Side-chain substitutions in a minibinder against ribosomal protein bS16

The target was small ribosomal subunit protein bS16 from Elusimicrobiota, with the sequence: MAVVIRLQRVGKKSQPQYRVVAIEKSAAVGKEAKEVLGQYHPCNPNVAEQVKLNMPRVEYWMKVGAKPSETVASLIKKASAK

The starting design was an 89-residue minibinder with the sequence: SLEEVMELAEIVLKMELEELLDFLSGMADRMEKNAPDDPKARELVGKIRAIVAANRPLTDEEKDIVREAYVLNHEIIQEAAERERRANQ

Co-folded model of the target and the binder:
């Protein structure tokens, strides 16, 4: 099965918060992710804390063929900049 | 800095449509709660809710509305956080 790296919505309706997950492409909403790779809080006032990624694990999944969504690819790029 | 916040707005705009509209709905709810008396926030909340209700790919004009709302929301939350910090000193 194809694995992707995508956002998983957590948080309440008025609190958009996300996990970054490696998950099967066809997984239903709420299906267990293969691994949680980080968090994304787009409304956090501290811009440096909006994105937290476990980069070694992100790199592993990409090395084995997992494809990040367009949004996640941008998050990875931002997290890789010092 | 404004450049960093604009960069973050561009990341949000790369979300899939369903995901983006869910984010926008939540952001509008938060803006309305945190700045109920700010006329600019009221205007932008109304526009964001219309975008969500339309439920279709955003036009370039609608994307500019999202960028403006994202920046204002960041300012609202940042000012609230700074106000709390000063009050606790």
């Amino acid at each position: 099965m194809a694995v992707v790296i995508r956002l998983q919505r957590v948080g309440k309706k008025s609190q958009p918060q996300y996990r970054v997950v490696a998950i099967e492409k066809s997984a239903a909403v709420g299906k267990e992710a293969k691994e949680v790779l980080g968090q994304y809080h787009p409304c956090n006032p501290n811009v440096a804390e909006q994105v937290k990624l476990n980069m070694p694990r992100v790199e592993y999944w990409m090395k084995v063929g997992a494809k990040p969504s367009e949004t996640v690819a941008s998050l990875i790029k931002k997290a890789s900049a010092k | 800095s404004l450049e960093e916040v604009m960069e973050l707005a561009e990341i949000v705009l790369k979300m899939e449509l369903e995901e983006l509209l869910d984010f926008l709905s939540g952001m509008a709810d938060r803006m309305e709660k945190n700045a109920p008396d700010d006329p600019k926030a009221r205007e932008l909340v109304g526009k964001i809710r219309a975008i969500v209700a339309a439920n279709r790919p955003l036009t370039d004009e609608e994307k500019d509305i999202v960028r403006e709302a994202y920046v204002l929301n960041h300012e609202i939350i940042q000012e609230a956080a700074e106000r709390e910090r000063r009050a606790n000193q």

Binding was never measured, and all structures and outcomes described here are computed predictions.

The first step changed K to R at position 14, in the binder's first helix, and predicted binding was essentially unchanged. Like lysine, arginine lay against target E70 and hydrogen-bonded to S74 and, through its backbone, to T71. The two long, basic side chains appeared interchangeable. The starting design remained the template, meaning the best design so far, on which each new substitution was made and against which it was judged.

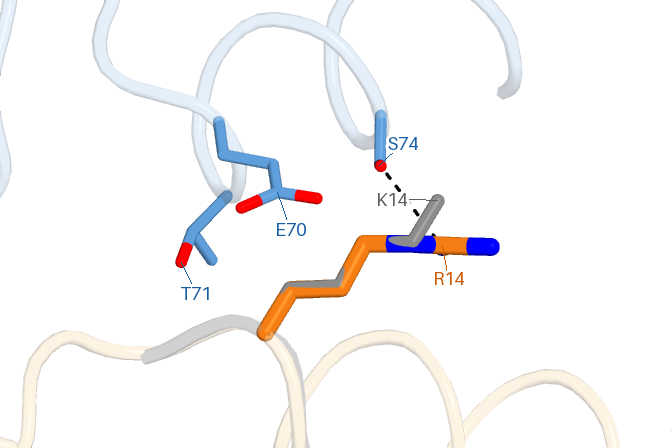
K to R at binder position 14, with the old side chain in gray, the new one in orange, and target E70, T71 and S74 in blue. In every panel, a dashed line is a polar contact in that particular model; only those that persist from model to model count as bonds in the text.

Once I to K at position 77 was introduced in the fourth helix, the modelled interaction weakened. Isoleucine had rested on P45 in a target loop. Lysine reached both P45 and C43, but elsewhere the salt bridge between binder D29 and target K13 was lost. A charged group may be poorly suited to this largely nonpolar patch, and the template kept isoleucine.

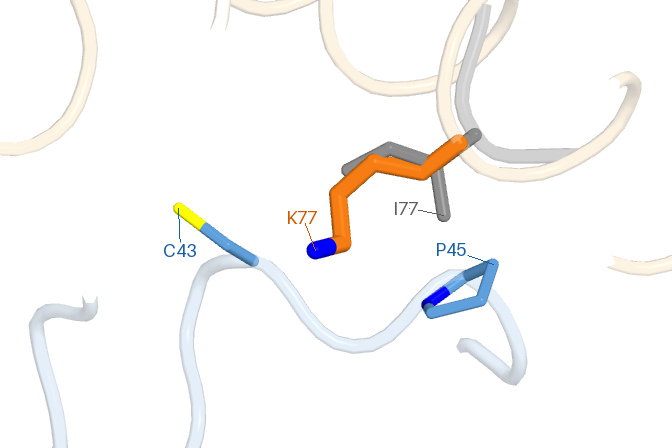
I to K at binder position 77, beside target C43 and P45.

Changing E to L at position 19, in the second helix, yielded a binder predicted to be about equivalent to the template. Leucine preserved the contact with L7 on a target strand, while binder Q78 gained a hydrogen bond to the backbone of target P45. The glutamate's charge therefore seemed dispensable, but the substitution was not adopted.

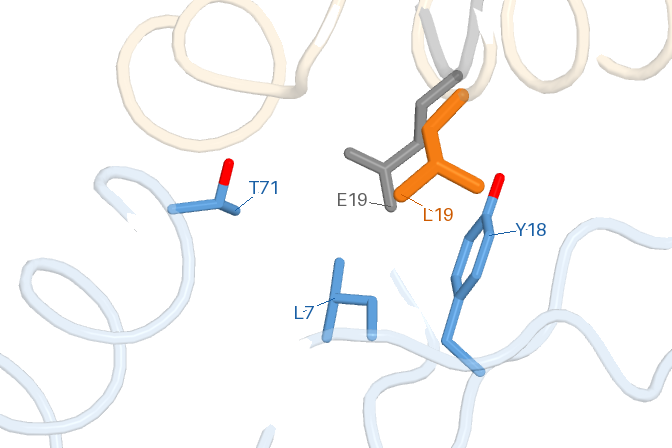
E to L at binder position 19, with target L7, Y18 and T71.

The next substitution, M to V at position 27 in the same helix, was classed as neutral for predicted affinity. Methionine had only grazed target P16, and valine was similarly marginal against C43. This position probably contributed little with either side chain, and the template stayed as it was.

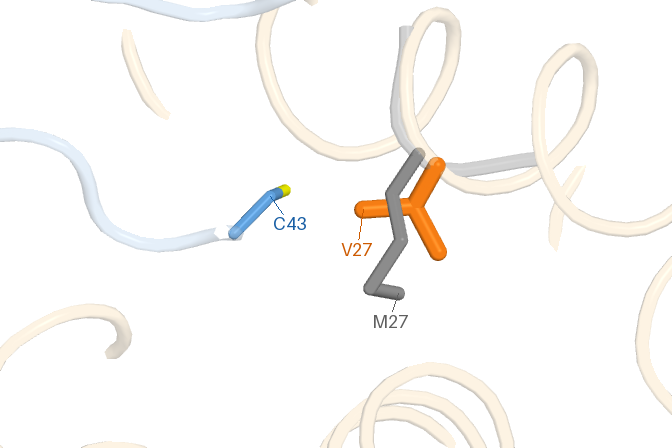
M to V at binder position 27, near target C43.

With L to Y at position 8, in the first helix, binding was expected to decrease relative to the template. Leucine had nestled against target V47, Q50 and K78. Tyrosine kept these neighbours, reached V51 and hydrogen-bonded to the V47 backbone, so the contacts alone did not explain the decline. The rigid ring may have been too bulky for this helical surface, and leucine was retained.

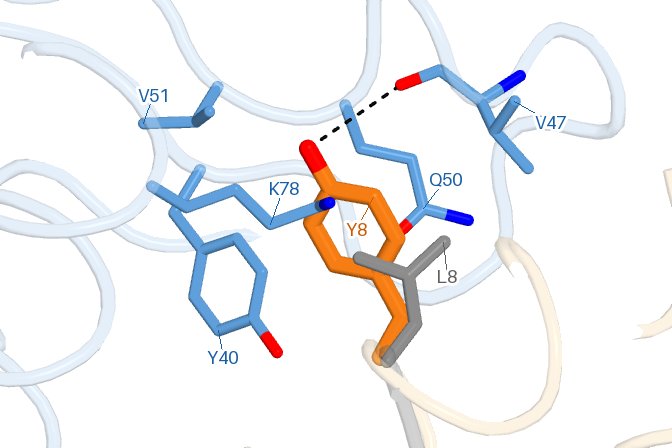
L to Y at binder position 8, among target Y40, V47, Q50, V51 and K78.

After D to Y at position 22, in the second helix, predicted binding was sharply reduced. Aspartate had formed a salt bridge with R9 on a target strand, whereas tyrosine leaned on R9 and K13 and hydrogen-bonded to the K13 backbone. Binder E19 left target L7 to pair with R9 and engage Y18, and binder D29 lost its hold on target K13 and S14. These new contacts apparently could not replace the original charge pairing, and the variant was set aside.

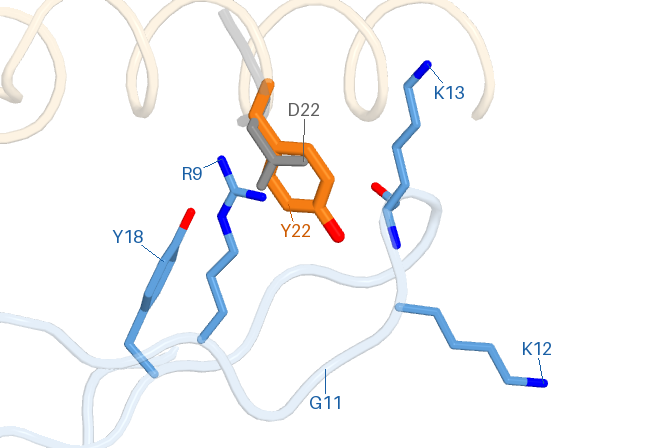
D to Y at binder position 22, with target R9, K13 and Y18.

Once Q to K at position 78 was introduced in the fourth helix, the modelled interaction strengthened. Both residues merely brushed target P45, so direct contacts did not account for the gain, although a change in local electrostatics was possible. This variant became the template.

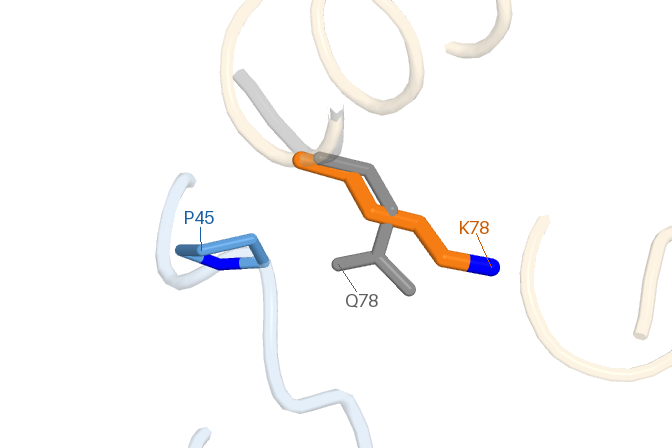
Q to K at binder position 78, near target P45.

Applied to the new template, H to Y at position 74 yielded a predicted looser binder. Histidine, also in the fourth helix, had sat against target P45. Tyrosine added a hydrogen bond to the P45 backbone and a contact with V47, yet its larger ring may have been awkward to accommodate beside the loop. Histidine was kept.

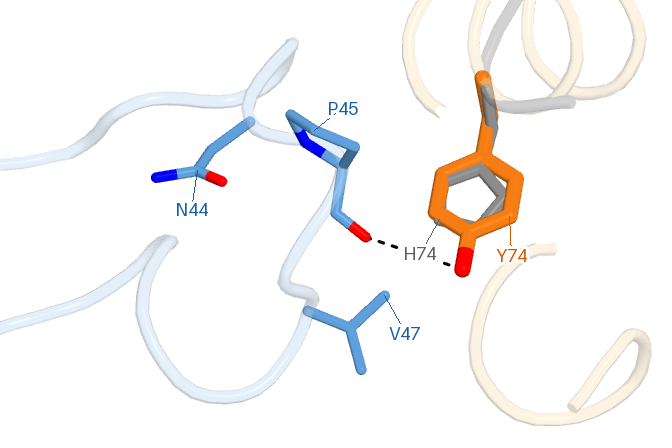
H to Y at binder position 74, with target N44, P45 and V47.

The step from E to D at position 19 was classed as lowering predicted affinity. Aspartate carries the same charge on a side chain one carbon shorter, and it only skimmed target L7 and Y18. The bridge from binder D29 to target K13 also disappeared. Given that leucine had been tolerated, reaching L7 seemed to matter more than charge, and glutamate stayed.

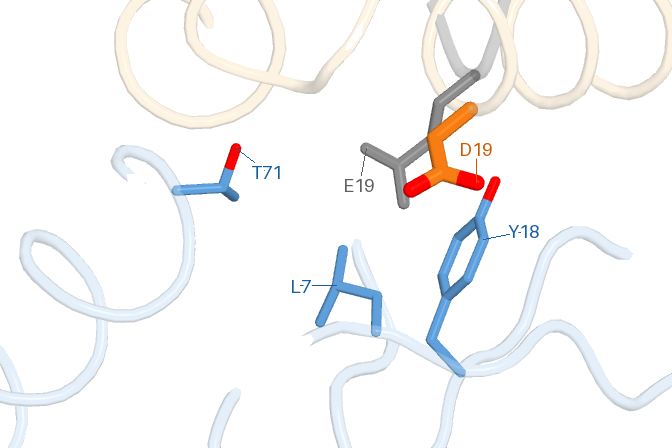
E to D at binder position 19, with target L7, Y18 and T71.

With E to F at position 19, binding was expected to fall far below that of the template. Phenylalanine contacted both target L7 and Y18, and binder M15 gained a contact with target Y40. Binder D29 acquired a hydrogen bond to target S14 but lost its bridge to K13. Since leucine had been harmless, ring size or shape was a likelier cause than hydrophobicity. The substitution was dropped.

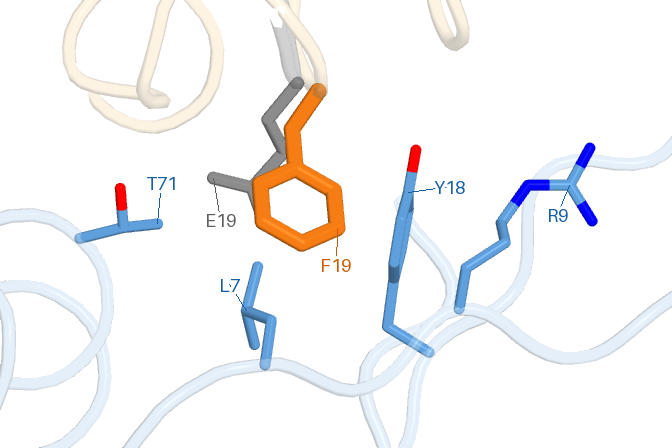
E to F at binder position 19, with target L7, R9, Y18 and T71.

After I to M at position 77, predicted binding improved. Methionine met target P45 just as isoleucine had, and its unbranched, flexible chain may have fitted the proline ring better without bringing the charge of lysine. The bridge between binder D29 and target K13 was lost here too, suggesting that its loss alone did not explain the earlier declines. M77 joined K78 in the template.

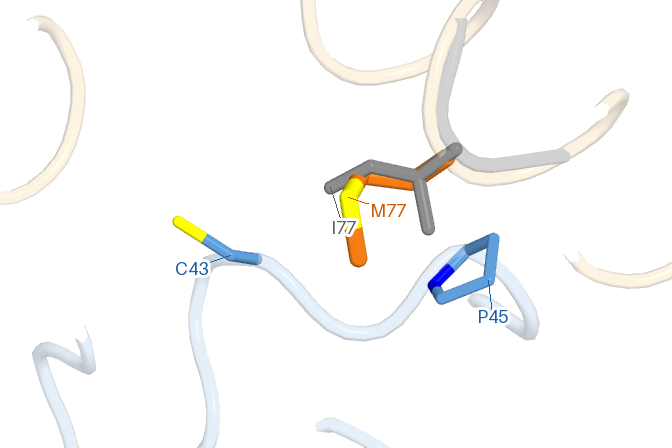
I to M at binder position 77, beside target C43 and P45.

Once D to K at position 22 was introduced, the modelled interaction weakened greatly. The salt bridge with target R9 gave way to a glancing contact, as might be expected between two positive side chains. Binder E19 shifted from target L7 to Y18, and binder D29 parted from target S14. Together with the tyrosine result, this pointed to a need for negative charge opposite R9, and aspartate was retained.

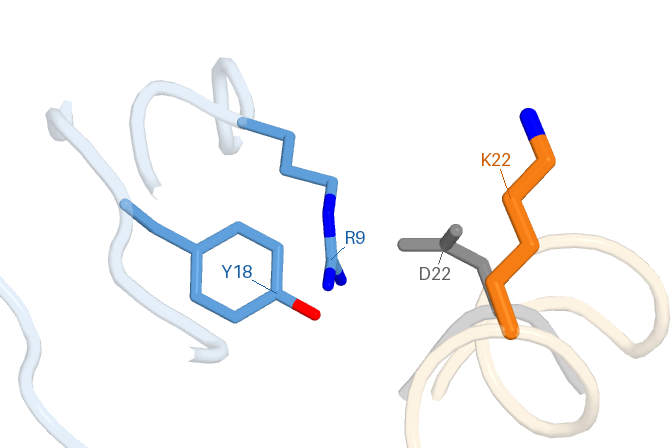
D to K at binder position 22, with target R9 and Y18.

Changing R to Q at position 30, in the second helix, yielded a binder predicted to be tighter. In the template, arginine lay against target S14. Glutamine hydrogen-bonded to the S14 backbone and touched C43, linking two target loops. Either this link or the removal of a positive charge near a lysine-bearing loop could have helped. Q30 was carried forward.

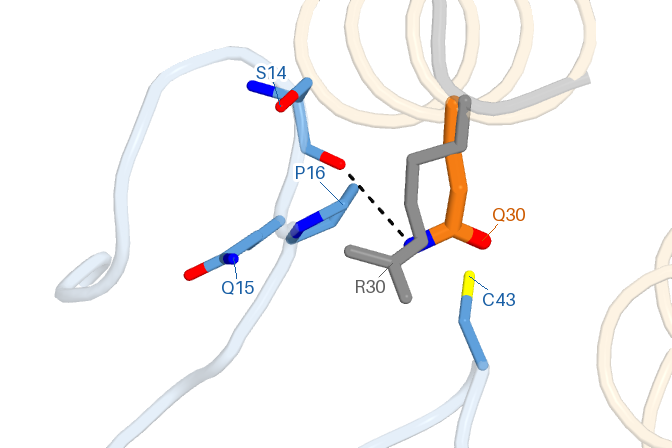
R to Q at binder position 30, with target S14, Q15, P16 and C43.

The substitution of S to D at position 25, on the same helix, was classed as neutral for computed affinity. A hydrogen bond to target K13 became a salt bridge with that residue. The added charge may have offered little because serine already engaged the lysine and other acidic binder residues lay nearby. Serine remained in the template.

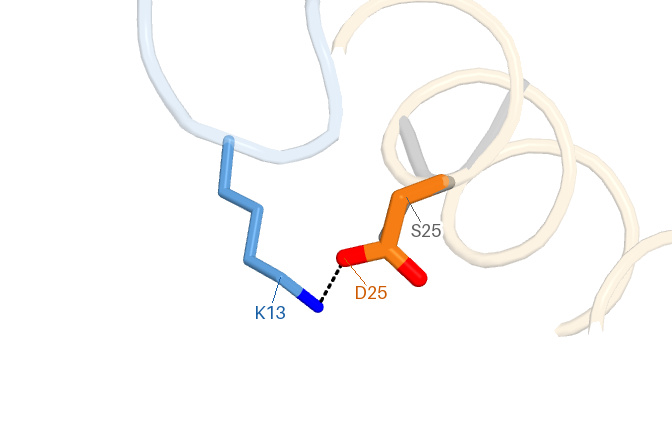
S to D at binder position 25, facing target K13.

With Q to L at position 30, binding was expected to stay roughly level with the template. Leucine maintained the contact with target C43 but gave up the hydrogen bond to the S14 backbone. That bond thus seemed inessential, and the advantage over arginine more plausibly came from placing an uncharged side chain against C43. Glutamine was kept.

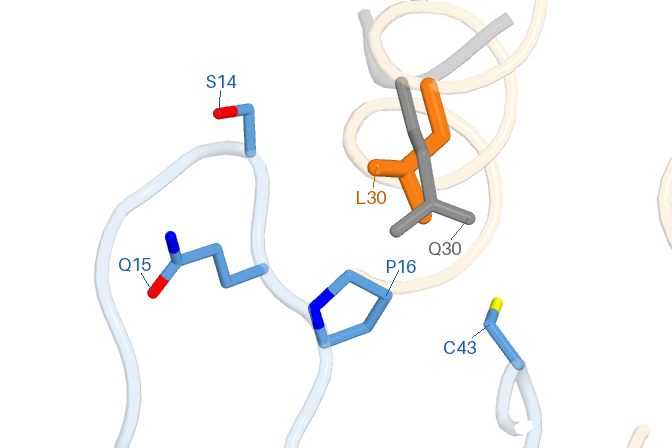
Q to L at binder position 30, with target S14, Q15, P16 and C43.

After H to M at position 74, predicted binding was about the same. Methionine extended the contact from target P45 to C43 and N44 without evident benefit. Its flexibility may have let it settle where tyrosine had fared poorly, but the template was left unaltered.

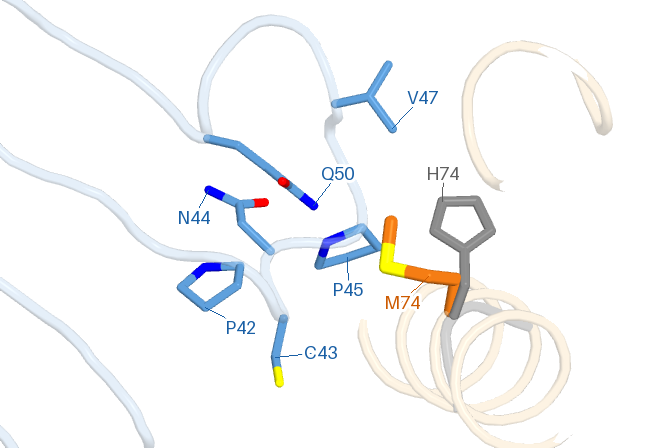
H to M at binder position 74, with target C43, N44, P45 and their neighbours.

The best design overall combined R to Q at position 30, I to M at position 77 and Q to K at position 78. It had a confidently modelled interface and was predicted to bind far better than the starting design. Its sequence was: SLEEVMELAEIVLKMELEELLDFLSGMADQMEKNAPDDPKARELVGKIRAIVAANRPLTDEEKDIVREAYVLNHEIMKEAAERERRANQ

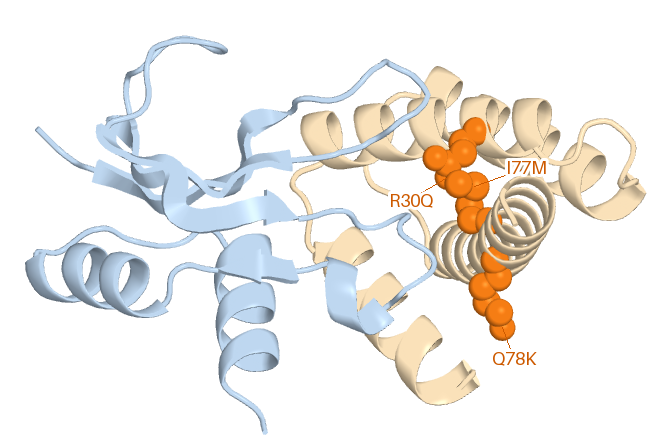
The whole final complex, with the target in pale blue, the binder in pale orange and the side chains that differ from the start as orange spheres.

Taken together, the predictions favored an acidic residue at binder position 22, opposite target R9, where both an aromatic and a basic replacement were very costly. They favored a medium-sized side chain at position 19, glutamate or leucine, long enough to reach target L7, and leucine over tyrosine at position 8. Near the target loop bearing K13 and S14, serine or aspartate served at binder position 25, and uncharged glutamine or leucine at position 30. Around target P45, the preferred binder residues were histidine or methionine at 74, methionine at 77 and lysine at 78.

The rest of the modelled interface included binder position 14, where lysine or arginine suited target E70, T71 and S74. Binder I11 lay against target S74 and L75, M15 against Y18, F23 against P16, P42 and C43, D29 against K13 and S14, and Y70 against P42 and Q50, although these binder residues were never varied. The predictions argued against positive charge at positions 22, 30 and 77, a shortened side chain at 19, and large aromatic rings at 8, 19, 22 and 74, even where those rings added contacts.